# Designing a minibinder against a Sphingomonas CopC domain-containing protein

Target sequence: MRRLILSSAAAMLIAAPAFAHPDLVSSTPAADATVAPTNRVEITFSDKLTAQSVGATLEMVDMPGMRMAAPMKMKAATSVSTDGMTLIATTSKPLPKGTYKLTYHVASADTHGVDGDLAFTVQ

Starting binder, 69 residues: EIVIITFRATDGIPDDIDDPILDRMKDDLLDAAELSAGDDADKVVFTLKIERTKKGTSYELSPYPSPNQ

In silico complex, binder last:
Amino acid sequence: MRRLILSSAAAMLIAAPAFAHPDLVSSTPAADATVAPTNRVEITFSDKLTAQSVGATLEMVDMPGMRMAAPMKMKAATSVSTDGMTLIATTSKPLPKGTYKLTYHVASADTHGVDGDLAFTVQ
Amino acid sequence: EIVIITFRATDGIPDDIDDPILDRMKDDLLDAAELSAGDDADKVVFTLKIERTKKGTSYELSPYPSPNQ
């Protein structure tokens, strides 16, 4: 029936928002960027985050001229921006020269969450 | 030759080690140690291993022993 085919197409379009999750829109530092020393990493998402359901782990994975026996976990405070769109990780002093990986978990009000990572270098 | 240096962020790295990479990296090493140890900066011990061979010199940093991790 032609009406059944049209109804199925319309139902698929309506259902899409129920399964949406926050997508990474941008970050500071940008992915794989080299930046001057900073104490702040920001990741902006496509949807509002639930502050109680976000977390991040910051690790130094390489230091110039030196081998790391294991990634070195850096203490960082995590928070969500006032508009709810940005995960913020902050350290107590500027990050020293090295290569870093931020591993994060974020969720919006209607999802279980999304995991991801971001790499950048400080010089 | 193997040189093993243990240090805490609050104590610093010994000044009597003559190594150009260590001299260049000393401030960054201490900042990394402080950021990693946080409130435990007077407790967490880090290990720097300097291994000198005919092929060259290598440097390895590890947090050791790791507190409750």
């Amino acid at each position: 029936m032609r009406r059944l085919i049209l109804s199925s197409a319309a139902a698929m379009l309506i259902a899409a928002p129920a399964f949406a999750h926050p997508d990474l829109v941008s970050s500071t530092p940008a992915a794989d960027a080299t930046v001057a020393p900073t104490n702040r990493v920001e990741i902006t998402f496509s949807d509002k985050l639930t502050a109680q359901s976000v977390g991040a782990t910051l690790e130094m994975v390489d230091m110039p001229g030196m081998r790391m026996a294991a990634p070195m976990k850096m203490k960082a405070a995590t928070s969500v921006s006032t508009d709810g769109m940005t995960l913020i990780a902050t350290t107590s002093k500027p990050l020293p020269k090295g290569t870093y990986k931020l591993t994060y978990h974020v969720a919006s009000a209607d999802t279980h969450g999304v995991d991801g990572d971001l790499a950048f270098t400080v010089q | 030759e193997i040189v093993i240096i243990t240090f805490r962020a609050t104590d610093g790295i010994p000044d009597d080690i003559d190594d150009p990479i260590l001299d260049r990296m000393k401030d960054d090493l201490l900042d990394a140690a402080e950021l990693s140890a946080g409130d435990d900066a007077d407790k967490v011990v880090f290990t720097l291993k300097i291994e000198r061979t005919k092929k060259g010199t290598s440097y390895e940093l590890s947090p050791y022993p790791s507190p409750n991790q």

The site on this CopC domain-containing protein is mostly loop. One methionine-rich stretch runs from Met63 to Lys75, and another from Ser92 to Lys97. The binder lays its first helix across both, while its third strand pairs with the target backbone at Arg67 and Ala69. All structures and binding changes here are computed, not measured.

Mutations always refer to the binder. Each variant is compared with the reference, the best design so far, and its mutations are kept only if it becomes the new reference.

## The helix and its neighbors

The first variant is Y59M+S62D, in the third strand. Binder Tyr59 rests on target Met66 and pairs with the Arg67 backbone, while Ser62 grazes target Ala69. Predicted affinity is essentially unchanged. Methionine keeps both of the tyrosine's contacts, suggesting that the ring is dispensable.

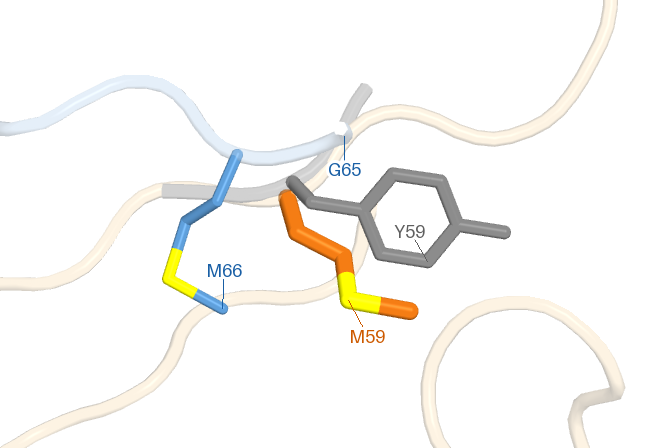
Y59M beside target Gly65 and Met66, with the old side chain gray, the new one orange and target residues blue. In every panel, a dashed line is a polar contact in that particular model; a bond that most other predictions lack is treated as absent in the text.

In L29I+G38W, the original leucine contacts target Met63 and Met66, and the glycine hardly reaches target Lys75. Predicted affinity falls. The tryptophan meets target Lys73, but isoleucine loses Met63, and binder Ser36 loses its hydrogen bond to the target backbone. Either altered branching or added bulk could be responsible.

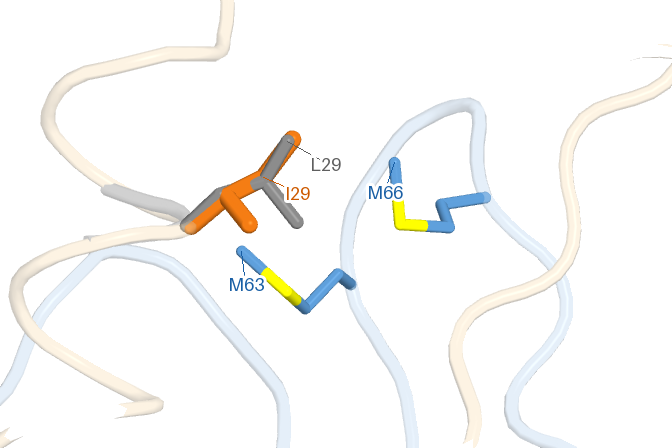
L29I with target Met63 and Met66.

D23S+E34F replaces an aspartate with no steady contact and a glutamate that forms a salt bridge with target Lys93. This variant is expected to be a stronger binder and becomes the reference. The phenylalanine lies against Lys93, and binder Asp28 gains a hydrogen bond to the target Lys97 backbone. The ring may suit lysine's hydrocarbon stem, though neither mutation is tested alone.

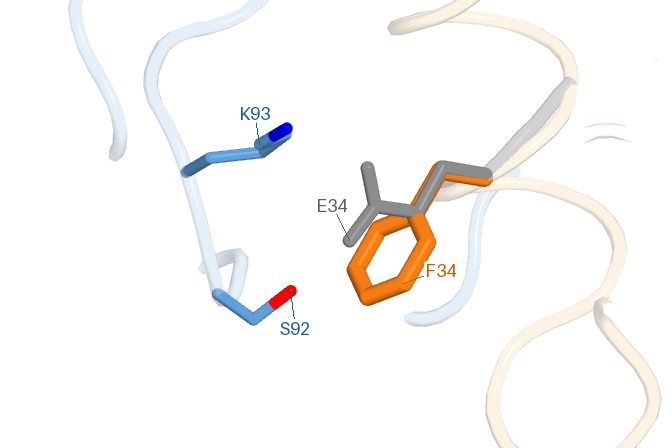
E34F with target Ser92 and Lys93.

Next comes M25N+L35N. The methionine touches target Pro64 and Met66, while the leucine contacts target Lys93 and Leu95 and pairs with the Lys75 backbone. The mutations are predicted to destabilize the complex. Binder Asn25 keeps only Met66, and Asn35 hydrogen-bonds to target Ser92 and Lys93 but leaves Leu95. The new bonds may not repay the lost nonpolar packing.

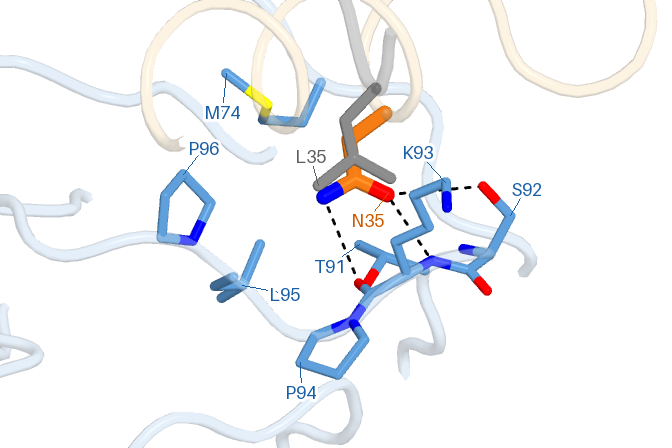
L35N amid target Met74 and Thr91 through Pro96.

I21V+M25N changes the same methionine along with an isoleucine that skims target Gly65 and Met66. Predicted affinity falls. Valine settles against Met66, but asparagine makes only faint contact, and binder Asp28 loses its hydrogen bond. Methionine's packing may matter in this reference.

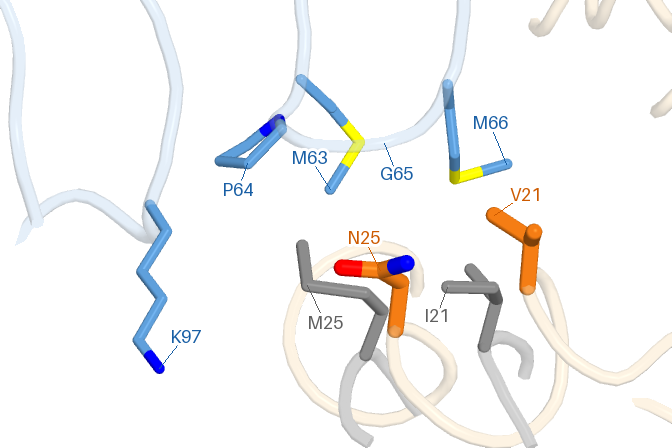
M25N and I21V near target Met63 through Met66 and Lys97.

L29A+G38I returns to the leucine on target Met63 and Met66 and the glycine near target Lys75. A much weaker binder is expected. Isoleucine reaches Lys75, but alanine scarcely meets either methionine, probably leaving a hydrophobic patch poorly covered.

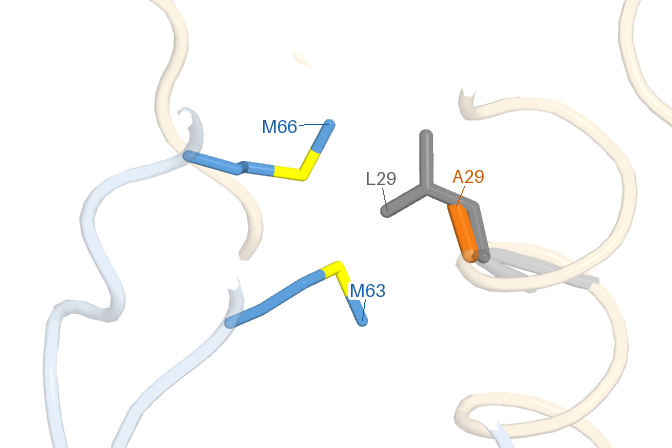
L29A with target Met63 and Met66.

## Helix contacts and strand pairing

In A37I+D39S, the alanine only brushes target Lys75 and the aspartate has no steady partner. The pair is expected to reduce affinity. Neither new side chain adds contact, while binder Ser36 and Leu61 lose their hydrogen bonds to the target backbone. Local contacts do not explain those losses.

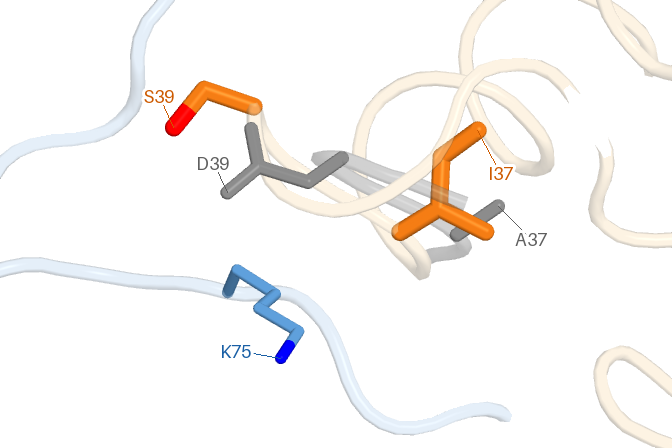
A37I and D39S with target Lys75.

D28E+S36K alters an aspartate lying on target Pro96 and Lys97 and a serine on target Met72, both hydrogen-bonded to the target backbone. Predicted affinity falls. Lysine preserves the serine's contacts, while glutamate reaches target Met63 but loses the Lys97 bond. Binder Leu61 also loses its backbone pairing, so the longer side chains may shift the binder.

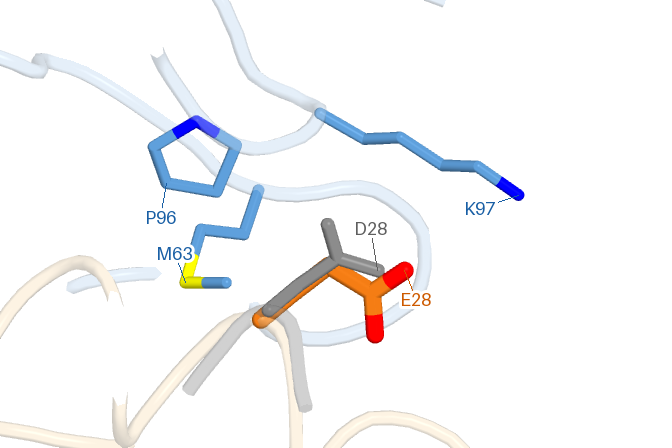
D28E with target Met63, Pro96 and Lys97.

A37Y+E60D changes the alanine near target Lys75 and a glutamate that forms a salt bridge with target Arg67 and touches Ala69. The variant is expected to be a weaker binder. Tyrosine adds little contact, and aspartate keeps the bridge but leaves Ala69. Binder Leu61 also slips off target Met72, suggesting that preserving charge is not enough.

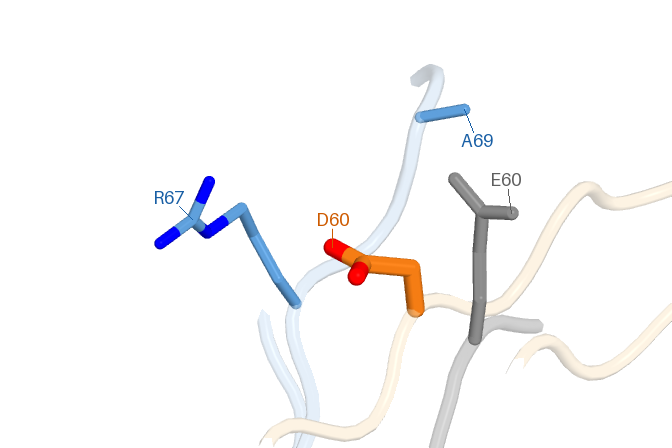
E60D with target Arg67 and Ala69.

L29A+D31W replaces the leucine on target Met63 and Met66 and an aspartate that touches target Pro96 and pairs with the charge of Lys93. Predicted affinity falls sharply. Tryptophan covers target Pro94 through Pro96 and hydrogen-bonds to the Pro94 backbone, but the salt bridge disappears and alanine again falls short. Two large losses sharing L29A point to the leucine's importance, without isolating it.

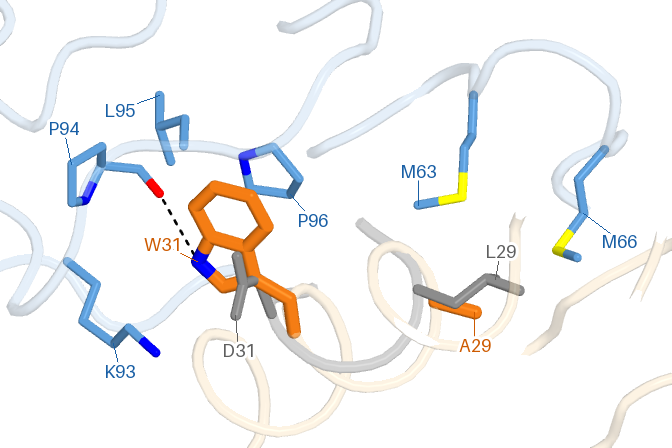
D31W and L29A with target Met63, Met66 and Lys93 through Pro96.

D31E+E60S alters the acidic partners of target Lys93 and Arg67, respectively. The combination is predicted to destabilize the complex. Binder Glu31 keeps its salt bridge, whereas Ser60 cannot form one, and neighboring Leu61 loses its backbone pairing. The strand therefore seems the likelier source of the loss.

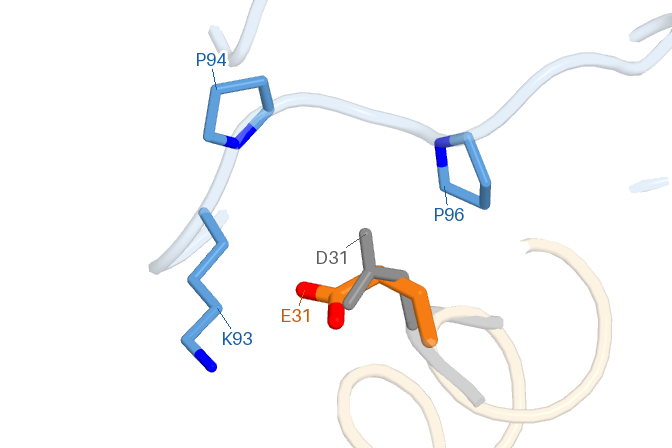
D31E with target Lys93, Pro94 and Pro96.

In D28S+L61F, the aspartate sits on target Pro96 and Lys97, while the leucine touches target Met72 and pairs with Arg67 and Ala69. Predicted affinity holds about level. Serine makes only light contact, and phenylalanine keeps Met72 and Arg67 but loses the Ala69 bond. A gained contact between binder Met25 and target Met63 may compensate.

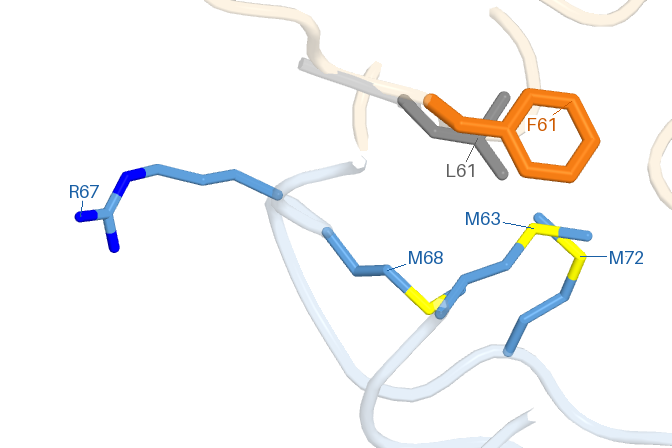
L61F with target Met63, Arg67, Met68 and Met72.

A33L+L61F combines the same strand mutation with one at an alanine lacking steady target contact. Together they are expected to reduce affinity. The new leucine reaches target Met72, and phenylalanine contacts target Met66, Met68 and Met72, while binder Asp28 loses its hydrogen bond. Crowding around Met72 is possible, but the contacts give no clear explanation.

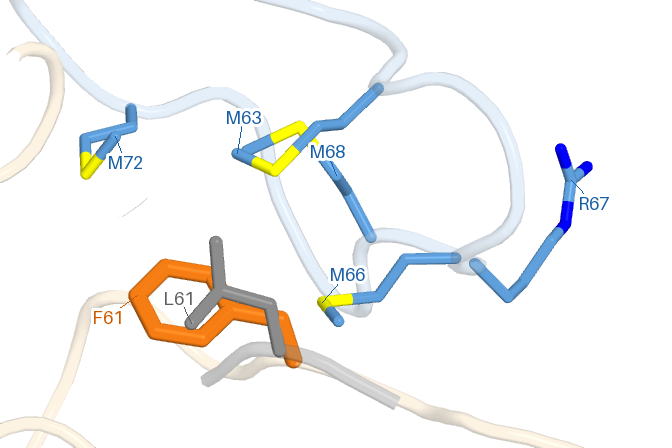
L61F with target Met63, Met66, Arg67, Met68 and Met72.

## The C-terminal loop and the start of the helix

I21V+P63G changes the isoleucine near target Gly65 and Met66 and a proline resting on target Ala70 and Met72. Predicted affinity rises, and this variant becomes the reference. Valine's contacts are faint and glycine has no steady ones, but binder Tyr64 gains a hydrogen bond to the target Ala69 backbone. Glycine's flexibility may let the loop settle more favorably.

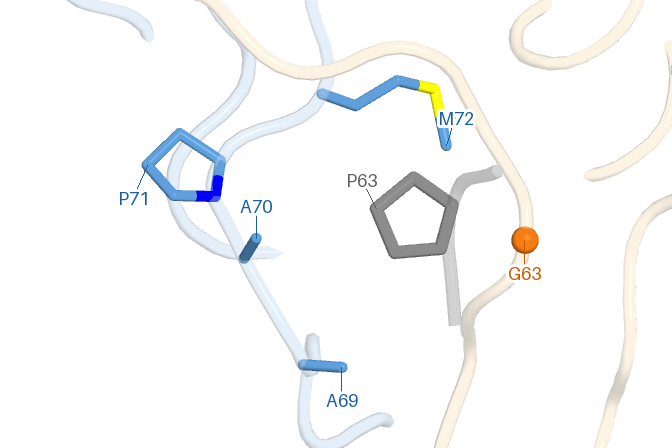
P63G beside target Ala69 through Met72.

In Y64L+P67A, the tyrosine hydrogen-bonds to the target backbone at Ala69 and Ala70 and lies along Ala70 through Met72. The proline touches target Glu59, Pro71 and Lys73. A weaker binder is expected. Neither replacement holds a steady contact, and binder Pro65 loses its backbone bond to target Lys73, suggesting that the loop lifts away.

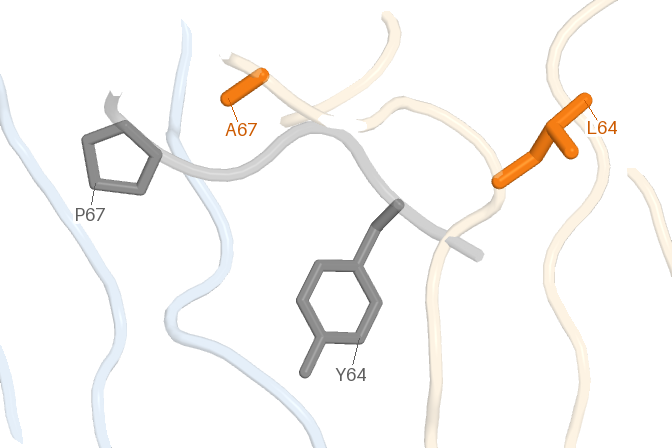
Y64L and P67A, with the old binder laid onto the new pose.

T10E+M25N replaces a threonine without steady contact and the methionine now lying on target Met63, Pro64 and Met66. The pair is predicted to stabilize the complex and joins the reference. Glutamate finds no steady partner, while asparagine hydrogen-bonds to the Pro64 backbone. Both earlier M25N variants lack this bond, so asparagine's value may depend on context, though T10E could also contribute.

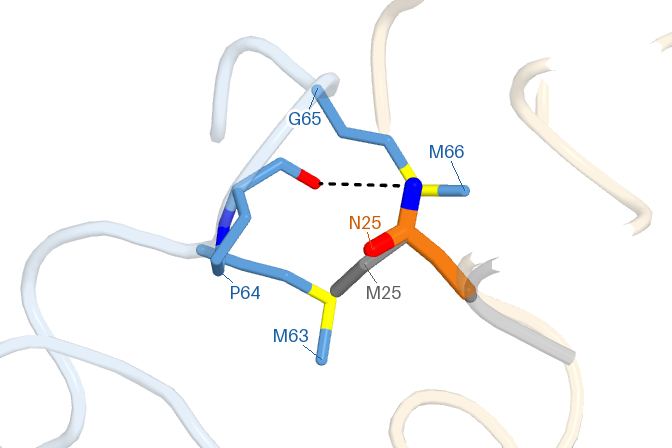
M25N beside target Met63 through Met66.

Y59D+P67W changes the tyrosine on target Met66 and Arg67 and the proline on target Glu59 and Pro71. Predicted affinity falls steeply. Aspartate retains the tyrosine's contacts, but tryptophan has no steady partner, and binder Tyr64 loses its hydrogen bonds. A displaced loop, a charge against nonpolar Met66, or both could account for the drop.

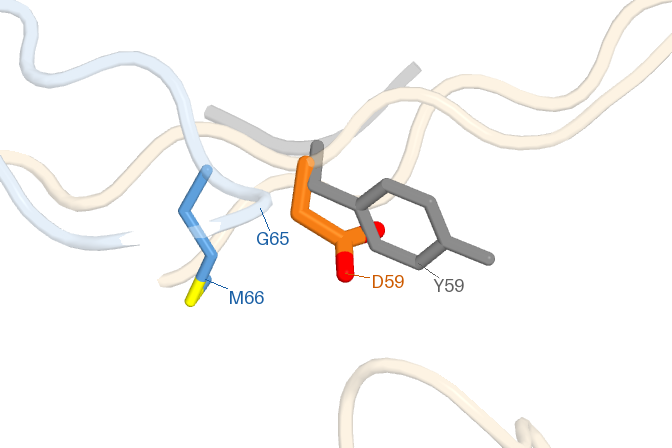
Y59D with target Gly65 and Met66.

## The whole interface

The best design carries T10E+I21V+D23S+M25N+E34F+P63G. It is expected to be a much stronger binder than the starting design, and its interface is predicted with confidence.

Final sequence: EIVIITFRAEDGIPDDIDDPVLSRNKDDLLDAAFLSAGDDADKVVFTLKIERTKKGTSYELSGYPSPNQ

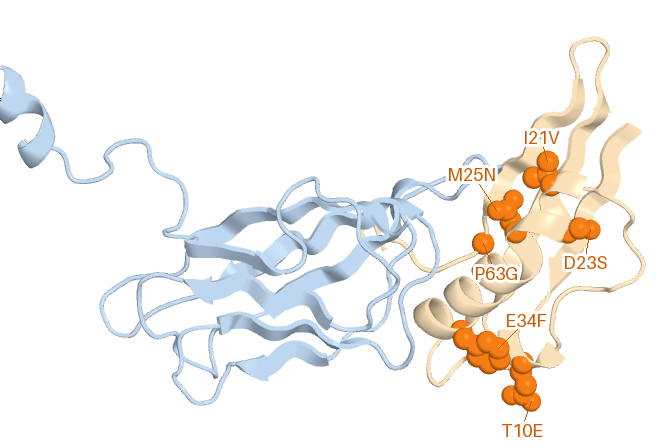
The final complex, with the target pale blue, the binder pale orange and side chains that differ from the start as orange spheres.

The predictions favor nonpolar cover for the target's methionines. Binder Leu29 spans target Met63 and Met66, binder Leu48 and Tyr59 add cover for Met66, and binder Phe46 meets target Met72. Methionine also appears acceptable at binder position 59. Binder Leu35 supplies similar packing against target Met74 and Leu95, while acidic side chains at binder positions 31 and 60 pair with target Lys93 and Arg67.

They also favor hydrogen bonds to the target's loop backbone, from small polar side chains at binder positions 25 and 36, the strand at Tyr59 and Leu61, and the loop from Tyr64 to Ser66. That binder loop fares best with glycine at 63, tyrosine at 64 and proline at 67, and Asn25 is favored only in the variant that also has Gly63 and Glu10.

Because mutations come in pairs, the cautions are inferences. In the binder, the predictions argue against shrinking Leu29, making Leu35 polar, placing an acid at 59, shortening or neutralizing Glu60, and replacing Tyr64 or Pro67. Extra bulk at binder positions 33 and 36 through 38 brings no predicted gain in any variant, even where it adds contact.